Scientist: Our binder covers a surface of the target, a protein called Regulator, formed by a helix, neighboring strands and loops, and the C-terminal tail.

The target sequence is: MTDDAIESRLRSNPFFAGLEPEDLPRLASRATWRTVPANGIVFEHGDRAGSFFLLCEGAIVIEVPAISGPSLEVQRLGPGDVLGWSWLIPPYRWSFQARAEGETALIEFDGEAVREECERDPVFGYRVLKRFSSLMSERLEAARLKMMEEWNPPGFA

The helical, 85-residue minibinder starts as: MKFKSSSFLSYEERRERLKEILEKMLDKLEEFLEEQLKNNGGLDSDEIFDFIDDLVKEYSKKYDFNDEEEEAAKIPLKKYIAALV

Modelled complex:
Amino acid sequence: MTDDAIESRLRSNPFFAGLEPEDLPRLASRATWRTVPANGIVFEHGDRAGSFFLLCEGAIVIEVPAISGPSLEVQRLGPGDVLGWSWLIPPYRWSFQARAEGETALIEFDGEAVREECERDPVFGYRVLKRFSSLMSERLEAARLKMMEEWNPPGFA
Amino acid sequence: MKFKSSSFLSYEERRERLKEILEKMLDKLEEFLEEQLKNNGGLDSDEIFDFIDDLVKEYSKKYDFNDEEEEAAKIPLKKYIAALV
């Protein structure tokens, strides 16, 4: 996949479209396509978080492996979703496992290289960090509302 | 709705009480996350999961959860944290 194809995907994605037009080629130059087969692992708990991703096709399940029985699904991501904030937050390690449910196409960004560019160019860094912070806030608010509406533990009805 | 025994609460009243309990736990979890970012500049998953375990244990005692309810209460807190993935 060429840098032009990646850049085009970023421009059409609401998250990346919120950045300045000159930011997108910089991000695209630090990204590659990645295909993950059904049930393939994107990253595991405790692994170094040196990347973040844009999910283009397929689905990713975020889960906690169980000691016995099936893994606990805690989040599900689909096309258009950005995956991975741990590359920005010490200690830069994944807190969950990410598994492709079916064959999945991702754009994988070199988070370490992007973070270095943010430090080298603080104006770019501010825009990237502001955008990621806004999305994190939106996701936390949405997750809170969803959990408030959906929690129905055994014995409560 | 059950905490320990049947009560006179309507279904709607029991559901509102459930929401209140979850809201309180989420408030505490959010406070913990903010303190971790402020004090440490980061979020450590082992510390977050340990905090969730302790928080649920505390609320289990306060609201008389049985063992099944105690484990079930961890799920929404873990799903909330998963938004940060």

How does it sit?

Colleague: Its first and third helices lie against the target helix around L140 and R144 and reach W151 in the tail. The third also meets target V74 and F96. All structures and binding effects here come from calculation rather than measurement.

Scientist: What does the mutant I81Y/A82F do?

Colleague: It is predicted to impair binding. In the binder's third helix, F82 adds contact with target V64, but Y81 gives up target F96 and only grazes S95. Binder V85 also loses its backbone hydrogen bond to target G84. Two rings may crowd this patch, so the starting sequence remains the working design.

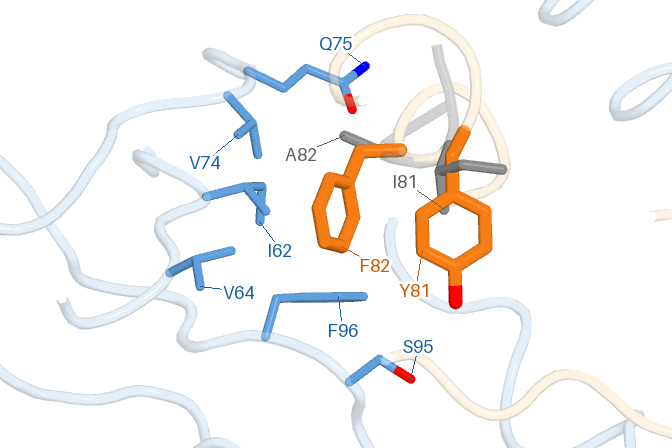
I81Y/A82F near target V64, V74, S95 and F96, with old side chains gray, new ones orange and target residues blue. In every panel, a dashed line is a polar contact in that particular model; the text counts only contacts that most of the models share.

Scientist: And M1Y/S45T?

Colleague: The calculation disfavors it. Binder position 1 makes no lasting contact either way. T45, in the second helix, gains a hydrogen bond to target S95, but binder K19 and L43 lose their contacts with target M148 and I89, which may outweigh that gain.

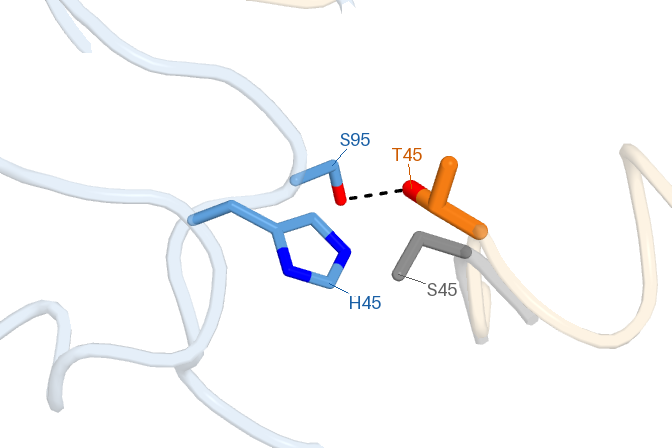
S45T beside target H45 and S95.

Scientist: What about P76Y, in the third helix?

Colleague: It is predicted to improve binding and becomes the working design. Tyrosine keeps proline's contacts with target M147 and W151, reaches P153 and hydrogen-bonds to the N152 backbone. Binder Y11 and R15 also gain bonds to the tail, though E23 loses its salt bridge to target R144. The large ring probably helps secure the tail, and removing proline may steady the helix.

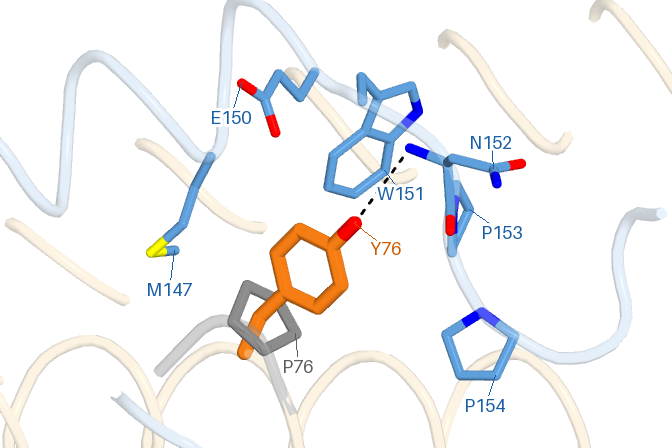
P76Y among target M147, W151, N152 and P153.

Scientist: How does E69D/Y80F compare with that?

Colleague: This is expected to be a weaker binder. In the third helix, F80 retains tyrosine's contacts with target L140, R144 and M147 and adds A143. The shorter D69 leaves target F156, however, and binder Y11 loses its hydrogen bonds to the tail. Either substitution could be responsible.

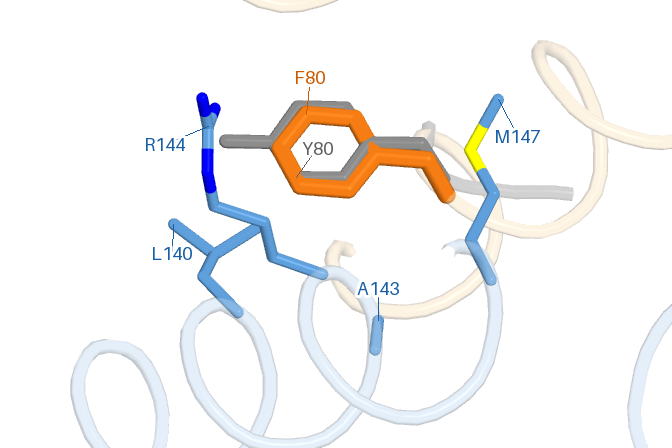
Y80F with target L140, A143, R144 and M147.

Scientist: Suppose we take L18K/L26Y, both in the first helix.

Colleague: That is predicted to impair binding severely. K18 still meets target W151 and F156, but brings a charge to rings that suit leucine's hydrocarbon. Y26 stays against target R144 while exchanging M147 for M148. Binder Y11 and R15 lose tail contacts, suggesting that the helix sits less well.

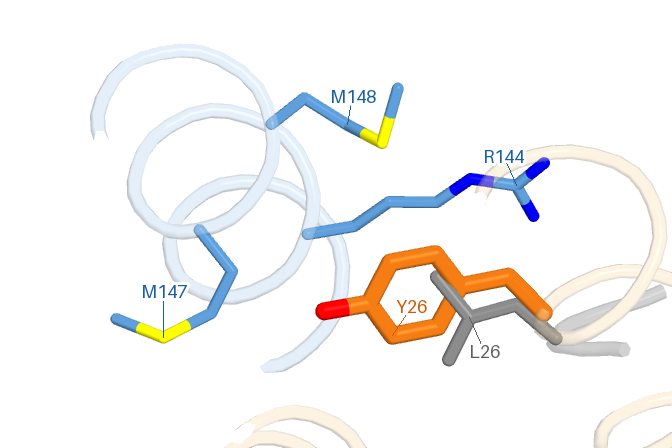
L26Y near target R144, M147 and M148.

Scientist: What happens with G42L/Y80L?

Colleague: Binding is predicted to be impaired. Binder L42, in a loop, rests against target P90, which glycine only brushed, and L80 keeps tyrosine's partners. But binder L22 and A83 lose target M148 and L140. Leucine may fill position 80 less well, or the loop may need glycine's flexibility.

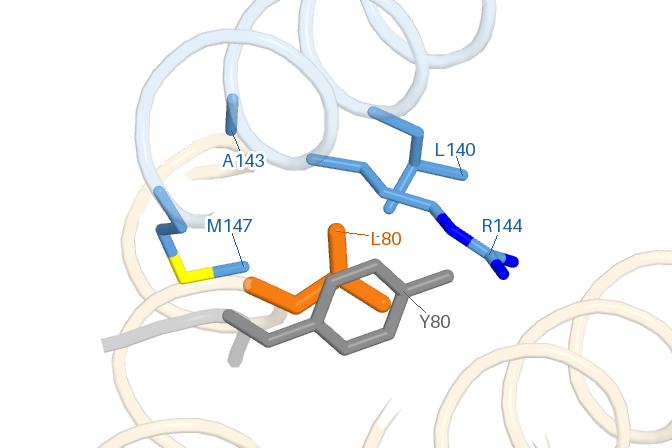
Y80L alongside target L140, A143, R144 and M147.

Scientist: And E69D by itself?

Colleague: It is disfavored by the calculation. Aspartate still touches target F156 here, yet binder Y11 loses a hydrogen bond to target A157, and binder R15 loses P153 and F156. Shortening this acid seems to unsettle the tail. That could account for the E69D/Y80F result, leaving Y80F's own effect unknown.

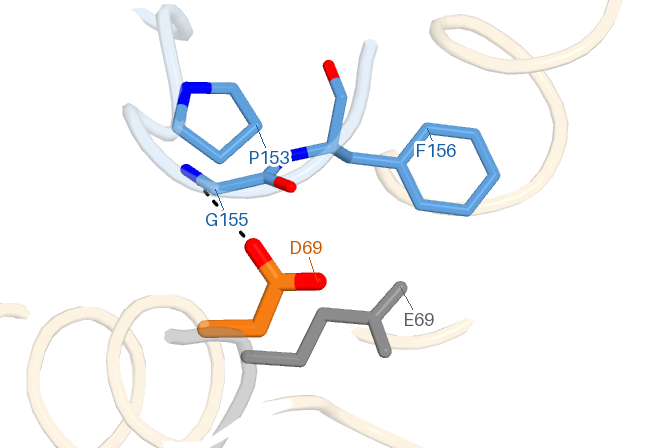
E69D beside target P153, G155 and F156.

Scientist: Where does K19M/A83S land?

Colleague: It is expected to be a much weaker binder. No reliable bound arrangement emerges, so I can only reason from the old contacts. Binder K19 hydrogen-bonded to the backbone of target M148, which methionine's side chain cannot do. Binder A83 lay against target R139 and L140, where a polar hydroxyl may fit poorly.

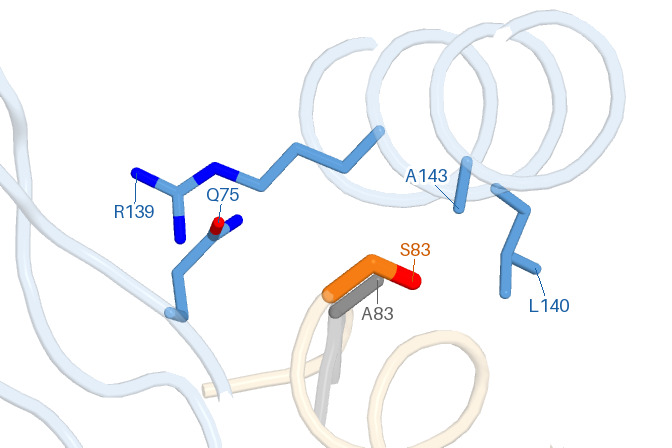
A83S with target Q75, R139, L140 and A143.

Scientist: What about L18K/I75V?

Colleague: The calculation disfavors this pair. Binder V75 keeps isoleucine's contact with target L72, and K18 remains against target W151 and F156. Binder Y11 and R15 lose the same tail contacts as in the earlier L18K mutant. That points toward the lysine, although neither mutant isolates it.

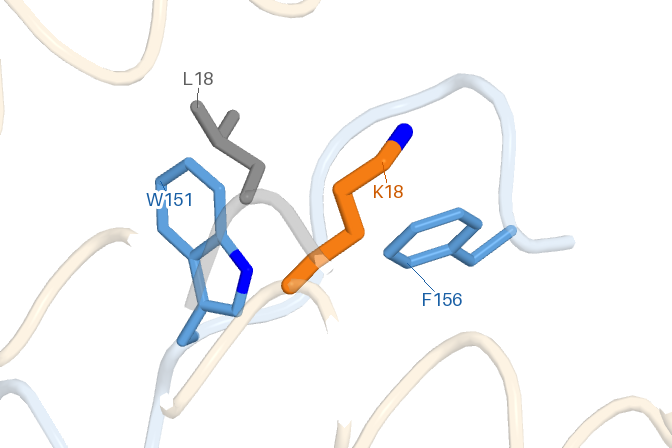
L18K next to target W151 and F156.

Scientist: How does L43I/E69Y fare?

Colleague: It is predicted to impair binding. In the binder's loop, I43 preserves the contact with target I89 and the backbone bond to P90. Y69 moves from target F156 to W151 and P153, while binder Y11 and R15 lose hydrogen bonds to the tail. The ring may rearrange that region unhelpfully.

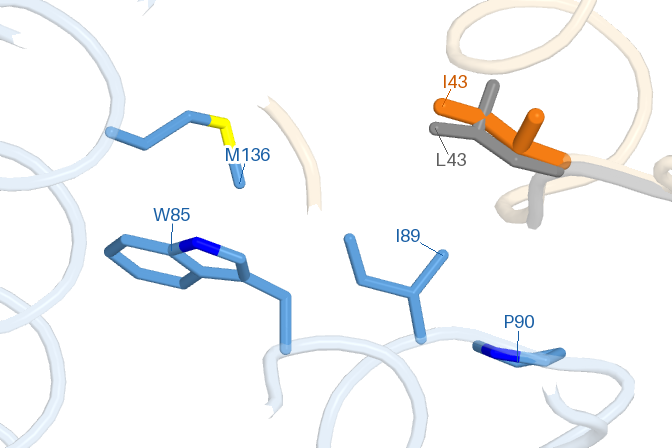
L43I among target W85, I89, P90 and M136.

Scientist: And R15K/A72I?

Colleague: This mutant is expected to be a stronger binder and becomes the working design. In the first helix, K15 stays against target W151 and P153 and gains a hydrogen bond to N152. In the third, I72 trades alanine's contact with target P154 for P153 and F156. Binder Y11 and Y76 lose hydrogen bonds to the tail, so better nonpolar packing may compensate, but the credit belongs to the pair.

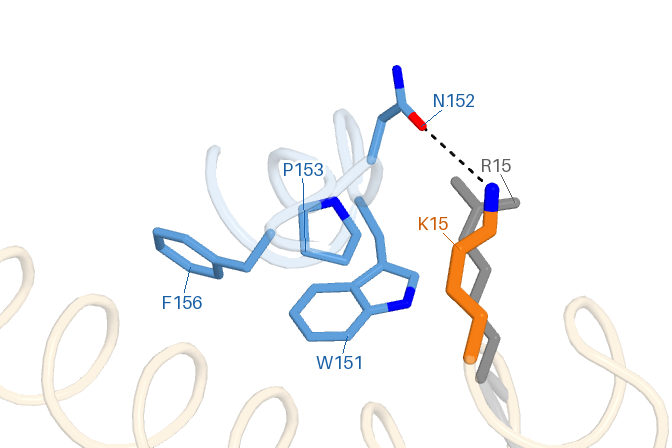
R15K with target W151, N152, P153 and F156.

Scientist: What does E30R/K78I do?

Colleague: The calculation favors it, so both substitutions join the working design. Binder E30 formed a salt bridge with target R144. Arginine instead pairs with target E141, hydrogen-bonds to S137 and lies along L140. Binder K78 scarcely reached target F96, whereas isoleucine nestles against both V74 and F96. Each suits its surroundings, and either could supply the gain.

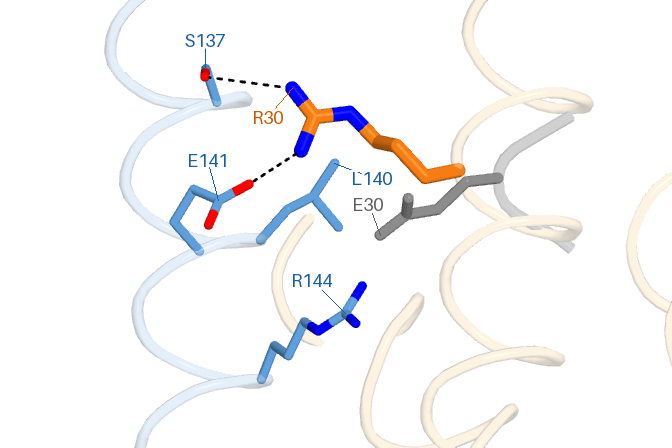
E30R near target S137, L140, E141 and R144.

Scientist: What about L9M/I81V?

Colleague: Predicted binding is essentially unchanged, so the working design stays. Binder position 9, in a loop, has no persistent partner with either residue. V81 still meets target F96, suggesting that a smaller branched side chain suffices.

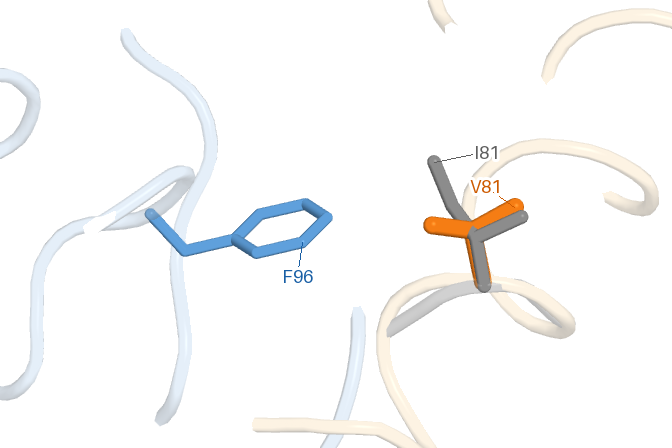
I81V beside target F96.

Scientist: And E23D/E34A, in the first helix?

Colleague: It is strongly disfavored by the calculation. D23 keeps glutamate's contacts and adds a salt bridge to target R144, while position 34 has no stable target contact either way. However, binder R30 now sits near the like-charged R144, binder K15 and L18 lose target F156, and binder L22 loses M148. Repulsion and a shifted helix are plausible causes.

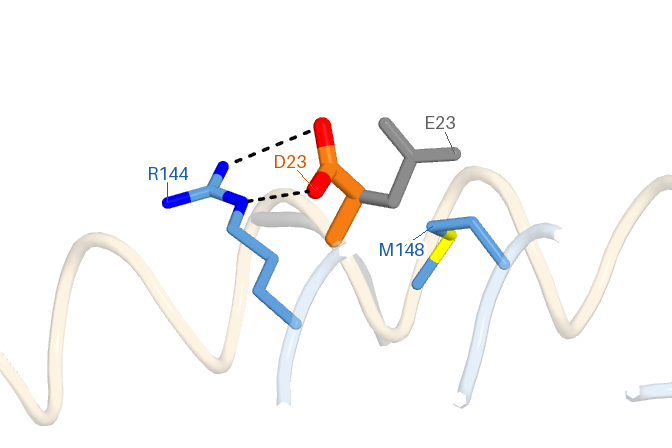
E23D with target R144 and M148.

Scientist: How about G42S/L84P?

Colleague: It makes little difference to predicted binding and is not kept. Binder S42 settles against target P90. Near the end of the third helix, P84 keeps leucine's contacts with target M136 and L140 and adds a backbone hydrogen bond to R139, but binder V85 loses target F43 and L83. The changes may cancel, with proline tolerated because so little helix follows it.

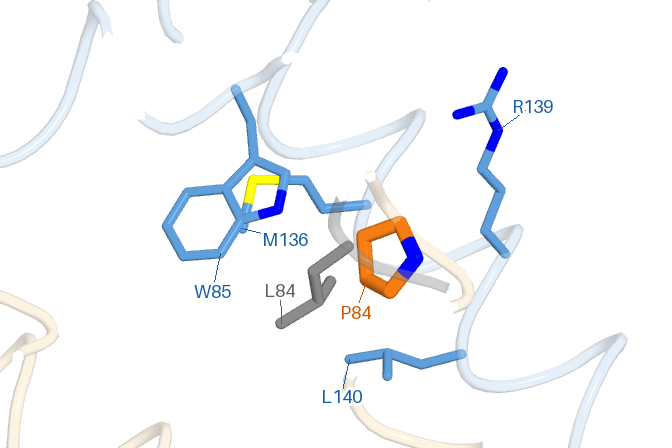
L84P among target W85, M136, R139 and L140.

Scientist: What comes of Y80W/A82V?

Colleague: Expect a far weaker binder. W80 adds contact with target A143 and a hydrogen bond to the L140 backbone, while V82 exchanges target V74 for I62 and Q75. Meanwhile binder R30 loses target S137 and L140, and binder I78 loses F96. The extra bulk may pry those neighbors away.

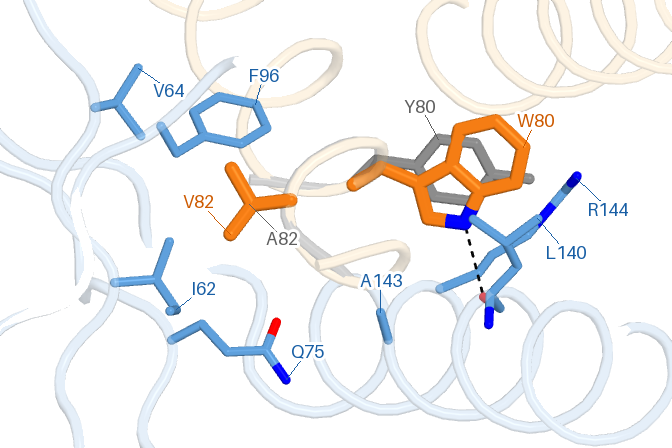
Y80W/A82V near target I62, Q75, F96, L140 and R144.

Scientist: And S45G?

Colleague: The calculation is about neutral, and the working design stays. Glycine retains only a faint contact with target S95, and binder R30 loses its hydrogen bond to target S137. The serine's contact appears to contribute little.

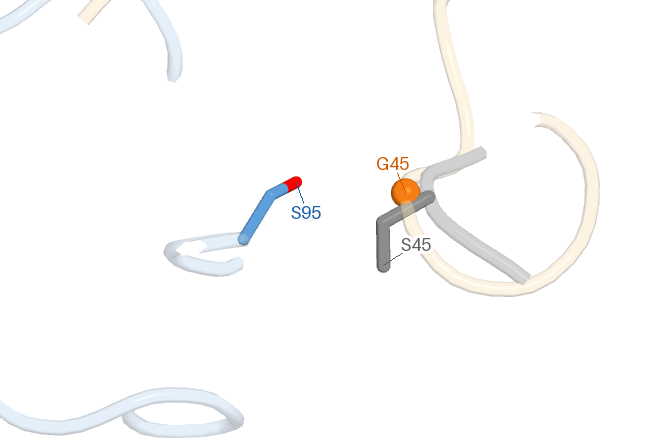
S45G beside target S95.

Scientist: Which design is best overall?

Colleague: The one carrying R15K/E30R/A72I/P76Y/K78I. It is predicted to bind far better than the start, with a confidently modelled interface.

Its sequence is: MKFKSSSFLSYEERKERLKEILEKMLDKLREFLEEQLKNNGGLDSDEIFDFIDDLVKEYSKKYDFNDEEEEIAKIYLIKYIAALV

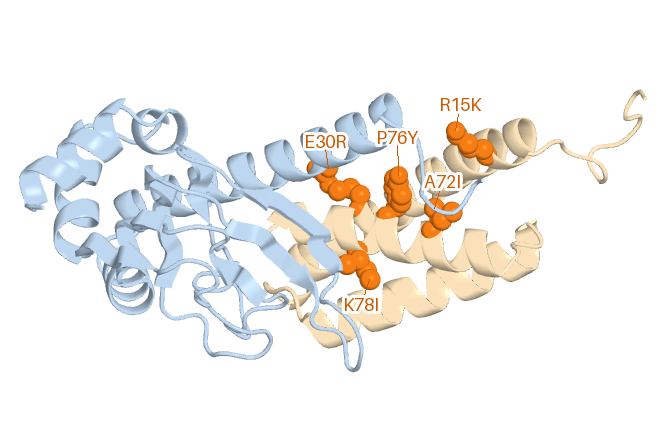
The final complex, with the target pale blue, the binder pale orange and side chains that differ from the start as orange spheres.

Scientist: So what does this target want from a binder?

Colleague: The predictions favor nonpolar packing around the target's tail, from W151 to F156, supplied by binder L18, I72 and Y76, with K15 and K19 adding hydrogen bonds. Of the substitutions kept, only P76Y shows its benefit alone. Along the target helix, they favor binder Y80 against L140 and M147, with R30 pairing with target E141 and D27 with target R144. Around target V74 and F96, they favor modest nonpolar side chains at binder positions 78, 81 and 82.

They argue against shortening binder E69 and, less surely because those substitutions came in pairs, against a charge at 18, added bulk at 80 to 82, and the combinations K19M/A83S and E23D/E34A. A new hydrogen bond or salt bridge is no guarantee of better predicted binding when neighboring residues lose their hold.